Biochemist: The target is a DUF2490 domain-containing protein: MKIKVIVVIVISLLSFKNSAQETKSYSDAWFLLLNNYEFSEKWSGGSEIHWRNTHFLSKKQQLILRPFITYSPTESPLAYSIGYSYLRSYPYTENAIPATKPEHNIWEQITLSQAYKELSFSHRFRLEHRFQGNLVMNNNQNYTVDDFSFSNRFRYRLTVRYPIFNNWFINIFDELWINMNENFQYPAYDRNWLYLGIGYEILKNGNIQVAYLHQNIKKSDNLFEVHPTLQFTFQYDFDFRRKEKNQ

The starting minibinder is: DDDDDDEEIVEELEEEIEEAYDEIVETGSPFAAFLFALAIAMFLIYTNGDMLKLFRLLLRKSQ

Modelled complex:
Amino acid sequence: MKIKVIVVIVISLLSFKNSAQETKSYSDAWFLLLNNYEFSEKWSGGSEIHWRNTHFLSKKQQLILRPFITYSPTESPLAYSIGYSYLRSYPYTENAIPATKPEHNIWEQITLSQAYKELSFSHRFRLEHRFQGNLVMNNNQNYTVDDFSFSNRFRYRLTVRYPIFNNWFINIFDELWINMNENFQYPAYDRNWLYLGIGYEILKNGNIQVAYLHQNIKKSDNLFEVHPTLQFTFQYDFDFRRKEKNQ
Amino acid sequence: DDDDDDEEIVEELEEEIEEAYDEIVETGSPFAAFLFALAIAMFLIYTNGDMLKLFRLLLRKSQ
């Protein structure tokens, strides 16, 4: 009996059904290396490297380097993370600035984990503080970074993982991205991601995933971009806990 | 004035977060998890992204 939840879901769906004036489509190919580092029962770290291409494989889109640390209290479904992302964006469209553009991104995160039978659920709440480089043309017709623009962005991701058989699993998520601007006034839709993936536990502590990632991105009031994306992920987890003392 | 109203709303959101957390822990309800997510989003809006305050609230519940 959860009418409030149904209303929130309907409102969210209505937001995605908002009529766009123009939609452009770009096919992307993305690669992710994800490493987790277990230091103790409560402390872990991680790192992500994203190599993102657009026009499928023919143009560079972004490079992302993302280290983070996580605190996981015992007997709690919650985990708390702080991280940093360095992003390098490349000019990939005819309207893009012809030089690479940096972003420095500091973020905080809460993760809620649930299990029901064989299903694993993860709710991820991330708040990003973004410092995006602004490019200006100098007298030599070269572009340089002049200063940085500050903005905040909220992200909510719901992930569902289901073991199929043997070492195969399904991994699906939806993520909503909301611009909070520099002062958290007038929150506005930024984008939505739908990830439909199949994974294989190729190593004891490692897996690969292949997924269709559907990206819907609001570029302006009158322009949306849709990016059908093929994503490959390799995840490997290092366990530095004291397992070697088990007799 | 506006600050006082926000404080009252924030206190109500803190209660909603705590109640949803308790329901999640006790029953594993997916609907409680969605209410938790909504309350967190609203809390961050009304507190101008005060994630530290949210961390303190939730860590206290984990004890």

Structural biologist: All the structures and changes in binding we discuss are predicted, not measured.

Biochemist: Is A37E/L44T favorable for binding?

Structural biologist: In binder helix 2, A37 rests against target F125 and Y156, and L44 against target F154. The prediction is strongly unfavorable, with no reliable pose. A charge and a shorter polar side chain probably suit this aromatic patch poorly.

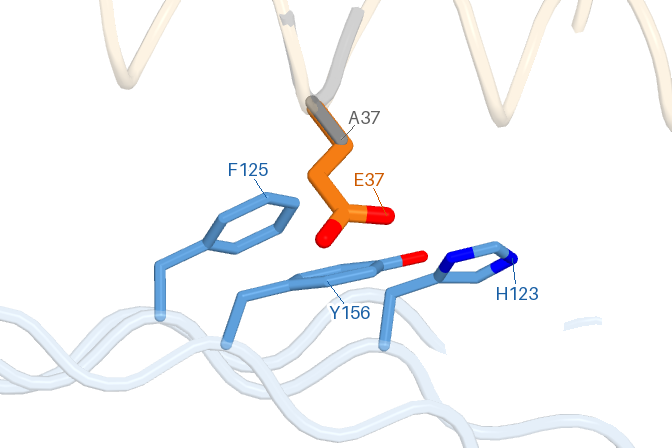
A37E overlaid on the incumbent's pose, with the old side chain gray, the new one orange, and target H123, F125 and Y156 blue. The close-ups each come from a single predicted structure, whose polar contacts are dashed; the description keeps to bonds found in a majority of the models.

Biochemist: Might F34A/A37N/K53F bind more poorly?

Structural biologist: Only A37 has steady target partners, F125 and Y156. Yes, much poorer binding is expected, and the mutant cannot be placed confidently. Asparagine may bring unsatisfied polar groups against those rings.

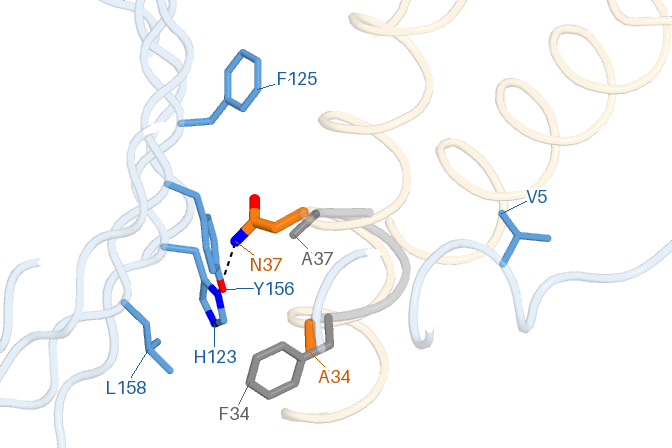
A37N and F34A, with target H123, F125, Y156 and L158.

Biochemist: Would L35I/F55K/L59I make the binder better?

Structural biologist: In helix 3, F55 covers target Y80, Q109 and I110, and L59 meets target Y71 and Y80. Binder L35 has no steady contact. The mutant is predicted to be far worse, with no convincing pose. Burying lysine's charge could be costly.

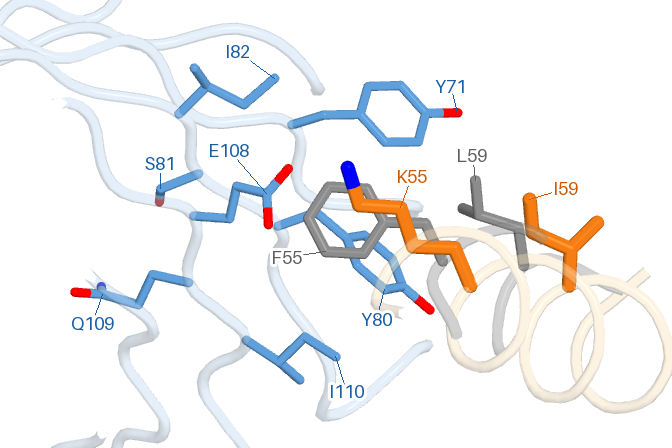
F55K and L59I, with target Y71, Y80, Q109 and I110.

Biochemist: What should F31W/F55L/L58I do to binding strength?

Structural biologist: F55 and L58 share target Y80, L58 also touches target L78, and F31 has no regular partner. It probably weakens binding greatly, leaving the pose uncertain. All three stay hydrophobic, so shape may be the problem.

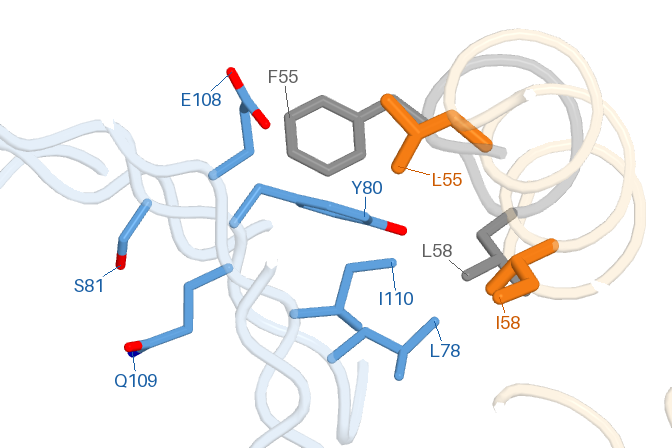
F55L and L58I, with target L78, Y80, Q109 and I110.

Biochemist: Suppose F36M/M51L is introduced. What happens?

Structural biologist: F36 spans target L78, L112 and F125, while M51 lies against target E108 and I110. Binding would likely weaken sharply. No dependable pose emerges, perhaps because the fit needs the broad ring, the flexible methionine, or both.

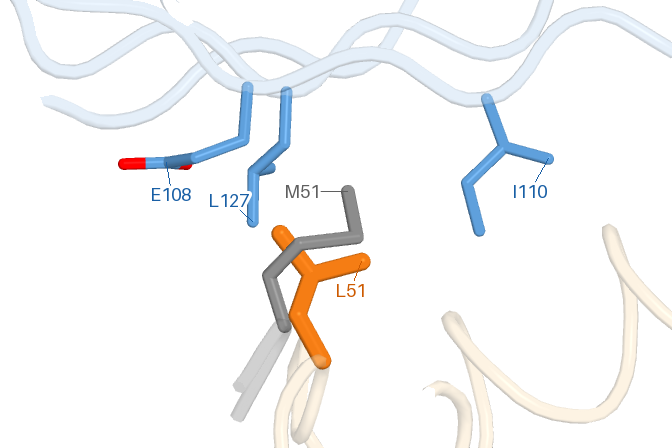
M51L, with target E108, I110 and L127.

Biochemist: Could I40Y/A41S give a tighter hold?

Structural biologist: These helix 2 residues touch target F125 and F154, respectively. No, the predicted hold is far looser, and the placement is unresolved. Tyrosine may crowd the interface, while serine adds polarity against an aromatic ring.

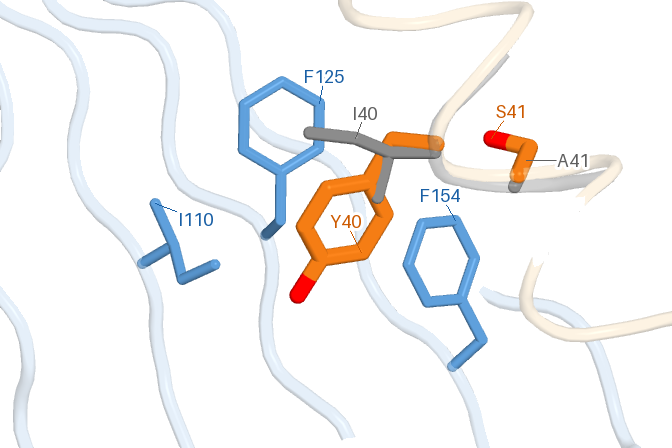
I40Y and A41S, with target I110, F125 and F154.

Biochemist: Is I45Q/F55L a favorable change?

Structural biologist: I45 contacts target M180, and F55 covers target Y80, Q109 and I110. No, it is computed to be unfavorable, without a trustworthy pose. Glutamine gives up hydrophobic surface, and leucine may not reach as far as phenylalanine.

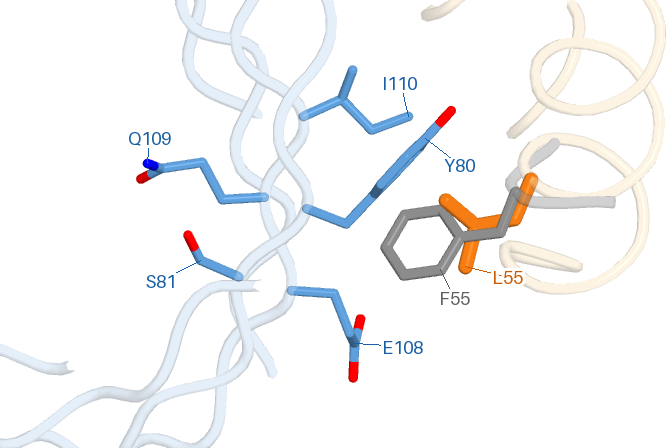
F55L, with target Y80, Q109 and I110.

Biochemist: Might F31E/F55M bind less well?

Structural biologist: F31 has no steady contact, whereas F55 occupies that same site on the target's strands. No, it should bind far better, and it becomes the incumbent. M55 keeps target Y80, Q109 and I110 and adds E108, although binder I45 loses its packing against target M180. Methionine's long, flexible chain may follow this surface better. E31 has no steady partner, but its contribution cannot be separated out.

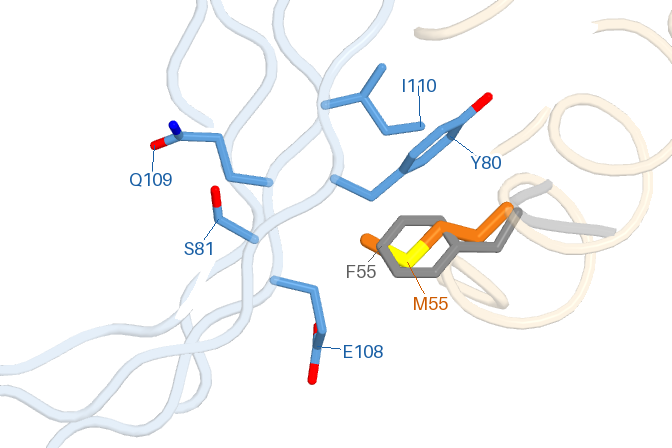
F55M, with target Y80, E108, Q109 and I110.

Biochemist: Would A41I/I45Y improve on that?

Structural biologist: In the incumbent, A41 only grazes target F154, and I45 brushes target M180 and P187. Yes, binding is predicted to improve, and both mutations are kept. I41 packs against target F125, F154 and Y156, and Y45 against target P187, suggesting that the larger side chains fill spare room. Elsewhere, binder Y21 hydrogen-bonds to target S76, binder S29 gains a backbone hydrogen bond with target Q114, and binder P30 meets target Y116.

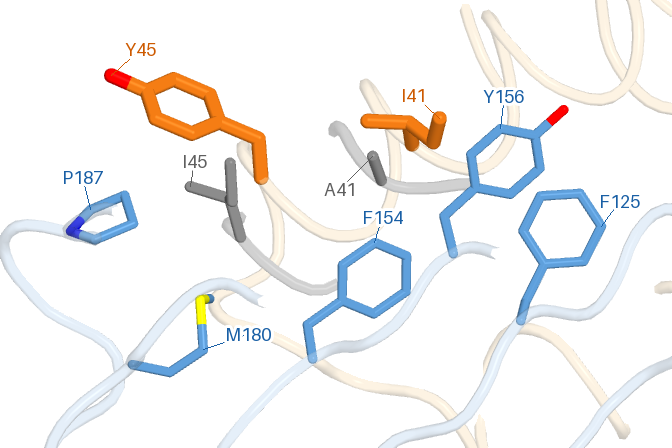
A41I and I45Y, with target F125, F154, Y156, M180 and P187.

Biochemist: What do you expect from E31F/A37Q?

Structural biologist: E31 lacks a steady partner, and A37 still faces target F125 and Y156. I expect much weaker binding, and no pose is convincing. Glutamine may be too large for the alanine's space, though restoring F31 could also matter.

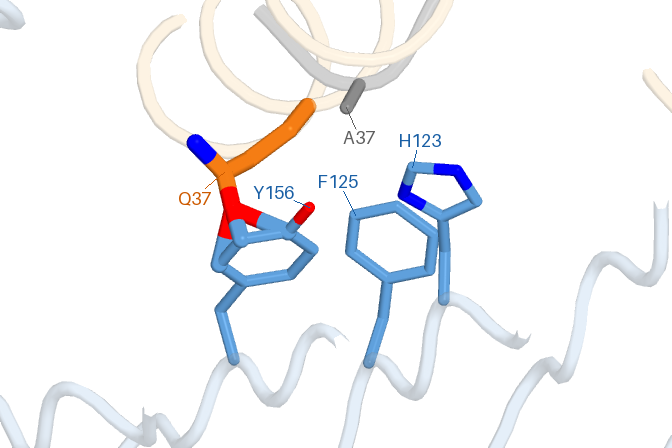
A37Q, with target H123, F125 and Y156.

Biochemist: Suppose the binder carries I24L/L59M/S62A. What follows?

Structural biologist: I24, in helix 1, touches target L112. L59 meets target Y71 and Y80, and S62 hydrogen-bonds to that Y80. Predicted binding falls steeply. L24 retains its contact, but M59 loses target Y71, and A62, lacking a hydroxyl, loses the hydrogen bond. Binder Y21 and V25 also release target P77, and Y21 loses its bond to target S76. Together these losses probably loosen this edge of the interface.

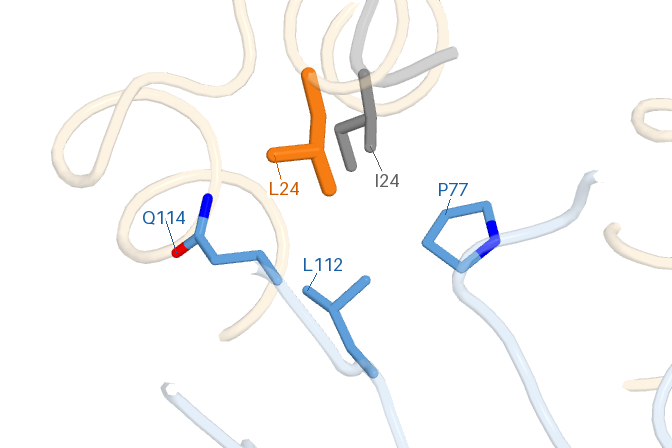
I24L, with target P77, L112 and Q114.

Biochemist: Could A33E/Y45F/L58F tighten the hold?

Structural biologist: A33 touches target H123, and Y45 target P187. L58 nestles among target L78, Y80 and I110, with a backbone hydrogen bond to Y80. No, the modelled hold is much looser, with no settled pose. The charge at 33 or the bulk at 58 could be responsible.

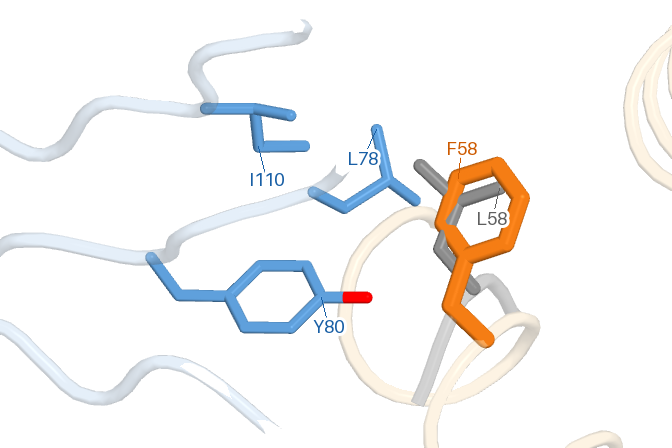
L58F, with target L78, Y80 and I110.

Biochemist: Does A37W/M51T favor binding?

Structural biologist: A37 sits against target F125 and Y156, and M51 against target E108, I110 and L127. No, the prediction is highly unfavorable, and the pose changes. W37 hydrogen-bonds to target E108 and takes over M51's former partners, while T51 moves to target H123 and F125. Tryptophan probably cannot fit the original arrangement, so its new contacts need not signal a gain.

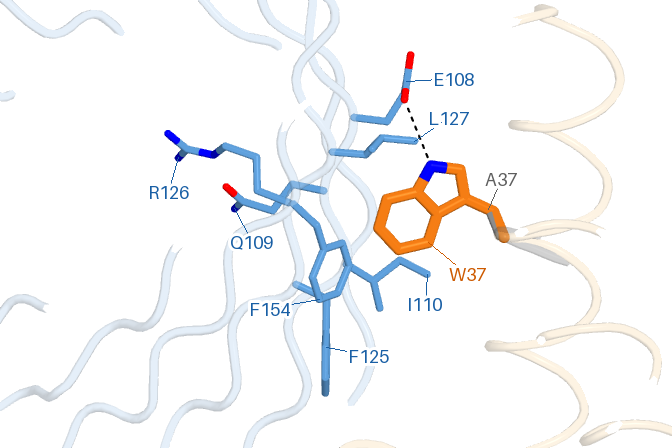
A37W, with the incumbent overlaid on the mutant's pose beside target E108, I110, F125, R126 and L127.

Biochemist: Might A20L/L35R/K53R bind more weakly?

Structural biologist: A20 and K53 have no steady target contacts, and L35 only skims target V5. No, it should bind better, and it becomes the incumbent. Binder L59 gains a backbone hydrogen bond with target Y80, but none of the new side chains touches the target consistently. Their contacts do not explain the improvement.

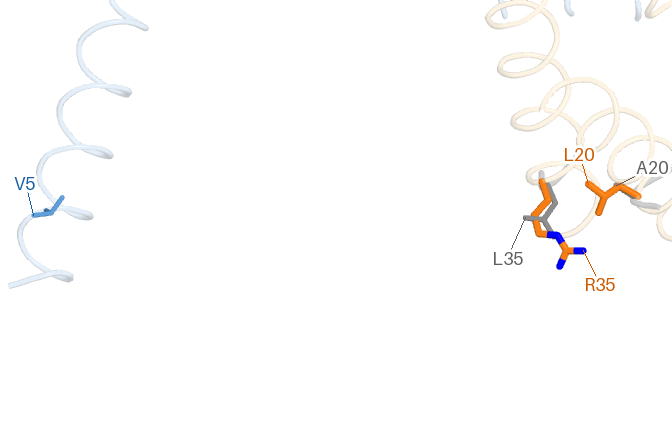
L35R and A20L, with target V5.

Biochemist: Would V25L/M55H/L58Y make a better binder?

Structural biologist: V25 touches target P77, M55 lies along target E108, Q109 and I110, and L58 meets target L78, Y80 and I110. Probably not: the prediction is far worse and gives no reliable placement. Rigid rings with polar groups may fit poorly at 55 and 58.

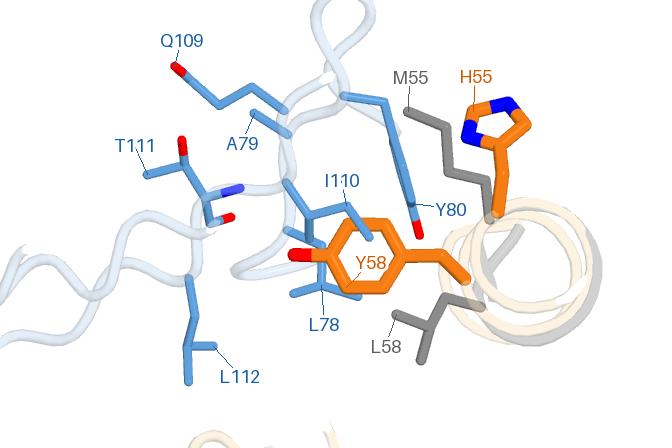
L58Y and M55H overlaid on the incumbent's pose, with target L78, Y80, Q109 and I110.

Biochemist: How should L59F/S62Y affect binding?

Structural biologist: L59 rests on target Y71 and Y80, and S62 hydrogen-bonds to the latter. It is expected to weaken binding greatly. F59 keeps the packing, and Y62 reaches target P73, but binder positions 58, 59 and 62 all lose their hydrogen bonds to target Y80. The added bulk may shift the helix end.

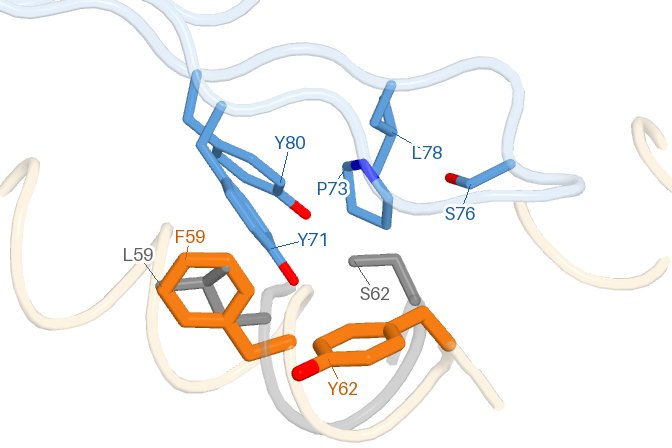
S62Y and L59F, with target Y71, P73 and Y80.

Biochemist: What if F34M/I40L/S62Q is introduced?

Structural biologist: F34 now contacts target H123 and L158, I40 touches target F125, and S62 bonds to target Y80. Computed binding is much weaker. Yet all three replacements keep those partners, and Q62 adds a hydrogen bond to target S76. The cost may lie elsewhere: binder Y21 and L58 lose their bonds to target S76 and Y80, respectively, and binder M55 loses target E108.

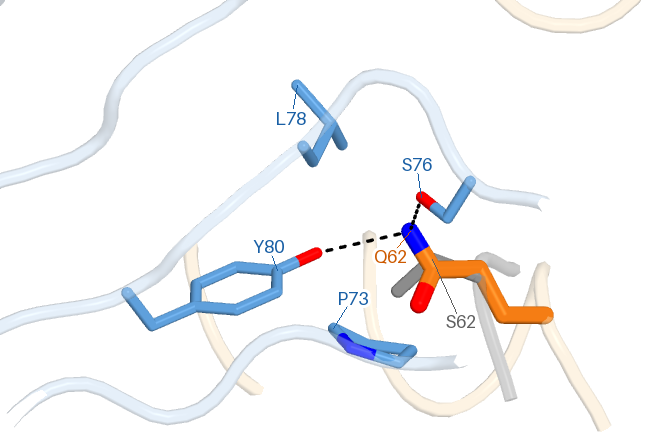
S62Q, with target P73, S76, L78 and Y80.

Biochemist: Could F34W/Y45F hold the target more tightly?

Structural biologist: F34 lies against target H123 and L158, and Y45 against target P187. No, the predicted hold is similar, so the incumbent stays. W34 only brushes target H123 and Y156, while binder I41 regains packing on target F125. F45 keeps the proline contact, suggesting that the tyrosine hydroxyl is dispensable.

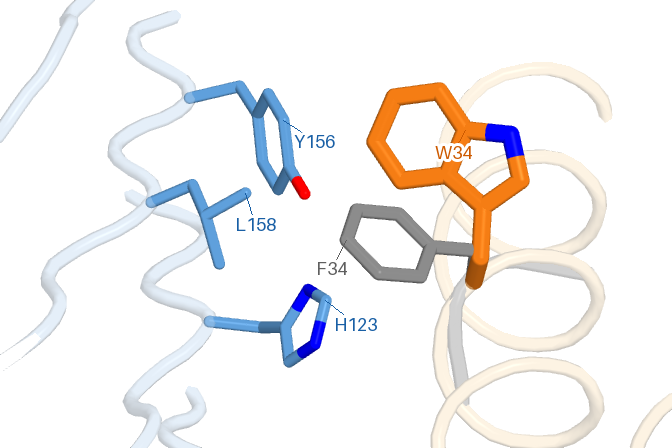
F34W, with target H123, Y156 and L158.

Biochemist: Which design is best overall?

Structural biologist: The one carrying A20L/F31E/L35R/A41I/I45Y/K53R/F55M, which has a confidently modelled interface and is predicted to bind far better than the start: DDDDDDEEIVEELEEEIEELYDEIVETGSPEAAFRFALAIIMFLYYTNGDMLRLMRLLLRKSQ

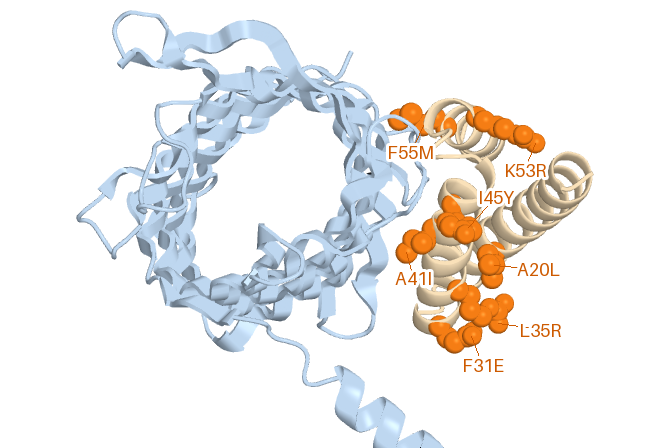
The final complex, with the target pale blue, the binder pale orange, and side chains that differ from the start as orange spheres.

Biochemist: What does this target want from a binder?

Structural biologist: The predictions favor closely fitted hydrophobic side chains across its strands. On binder helix 2, that means a small alanine at 37 and a larger isoleucine at 41, alongside I40 and L44, against target F125, F154 and Y156. Aromatic rings suit position 36, against target L78 and L112, and position 45, against target P187. On helix 3, they favor methionines at 51 and 55 around target I110, and leucines at 58 and 59 with a hydrogen-bonding serine at 62 around target Y80. Binder Y21, I24 and V25 add contacts with target S76, P77 and L112.

They disfavor larger or polar residues at binder position 37, lysine, leucine or histidine at 55, and bulky rings at 58, 59 and 62. Because every mutant combines mutations, these preferences at single positions remain inferences.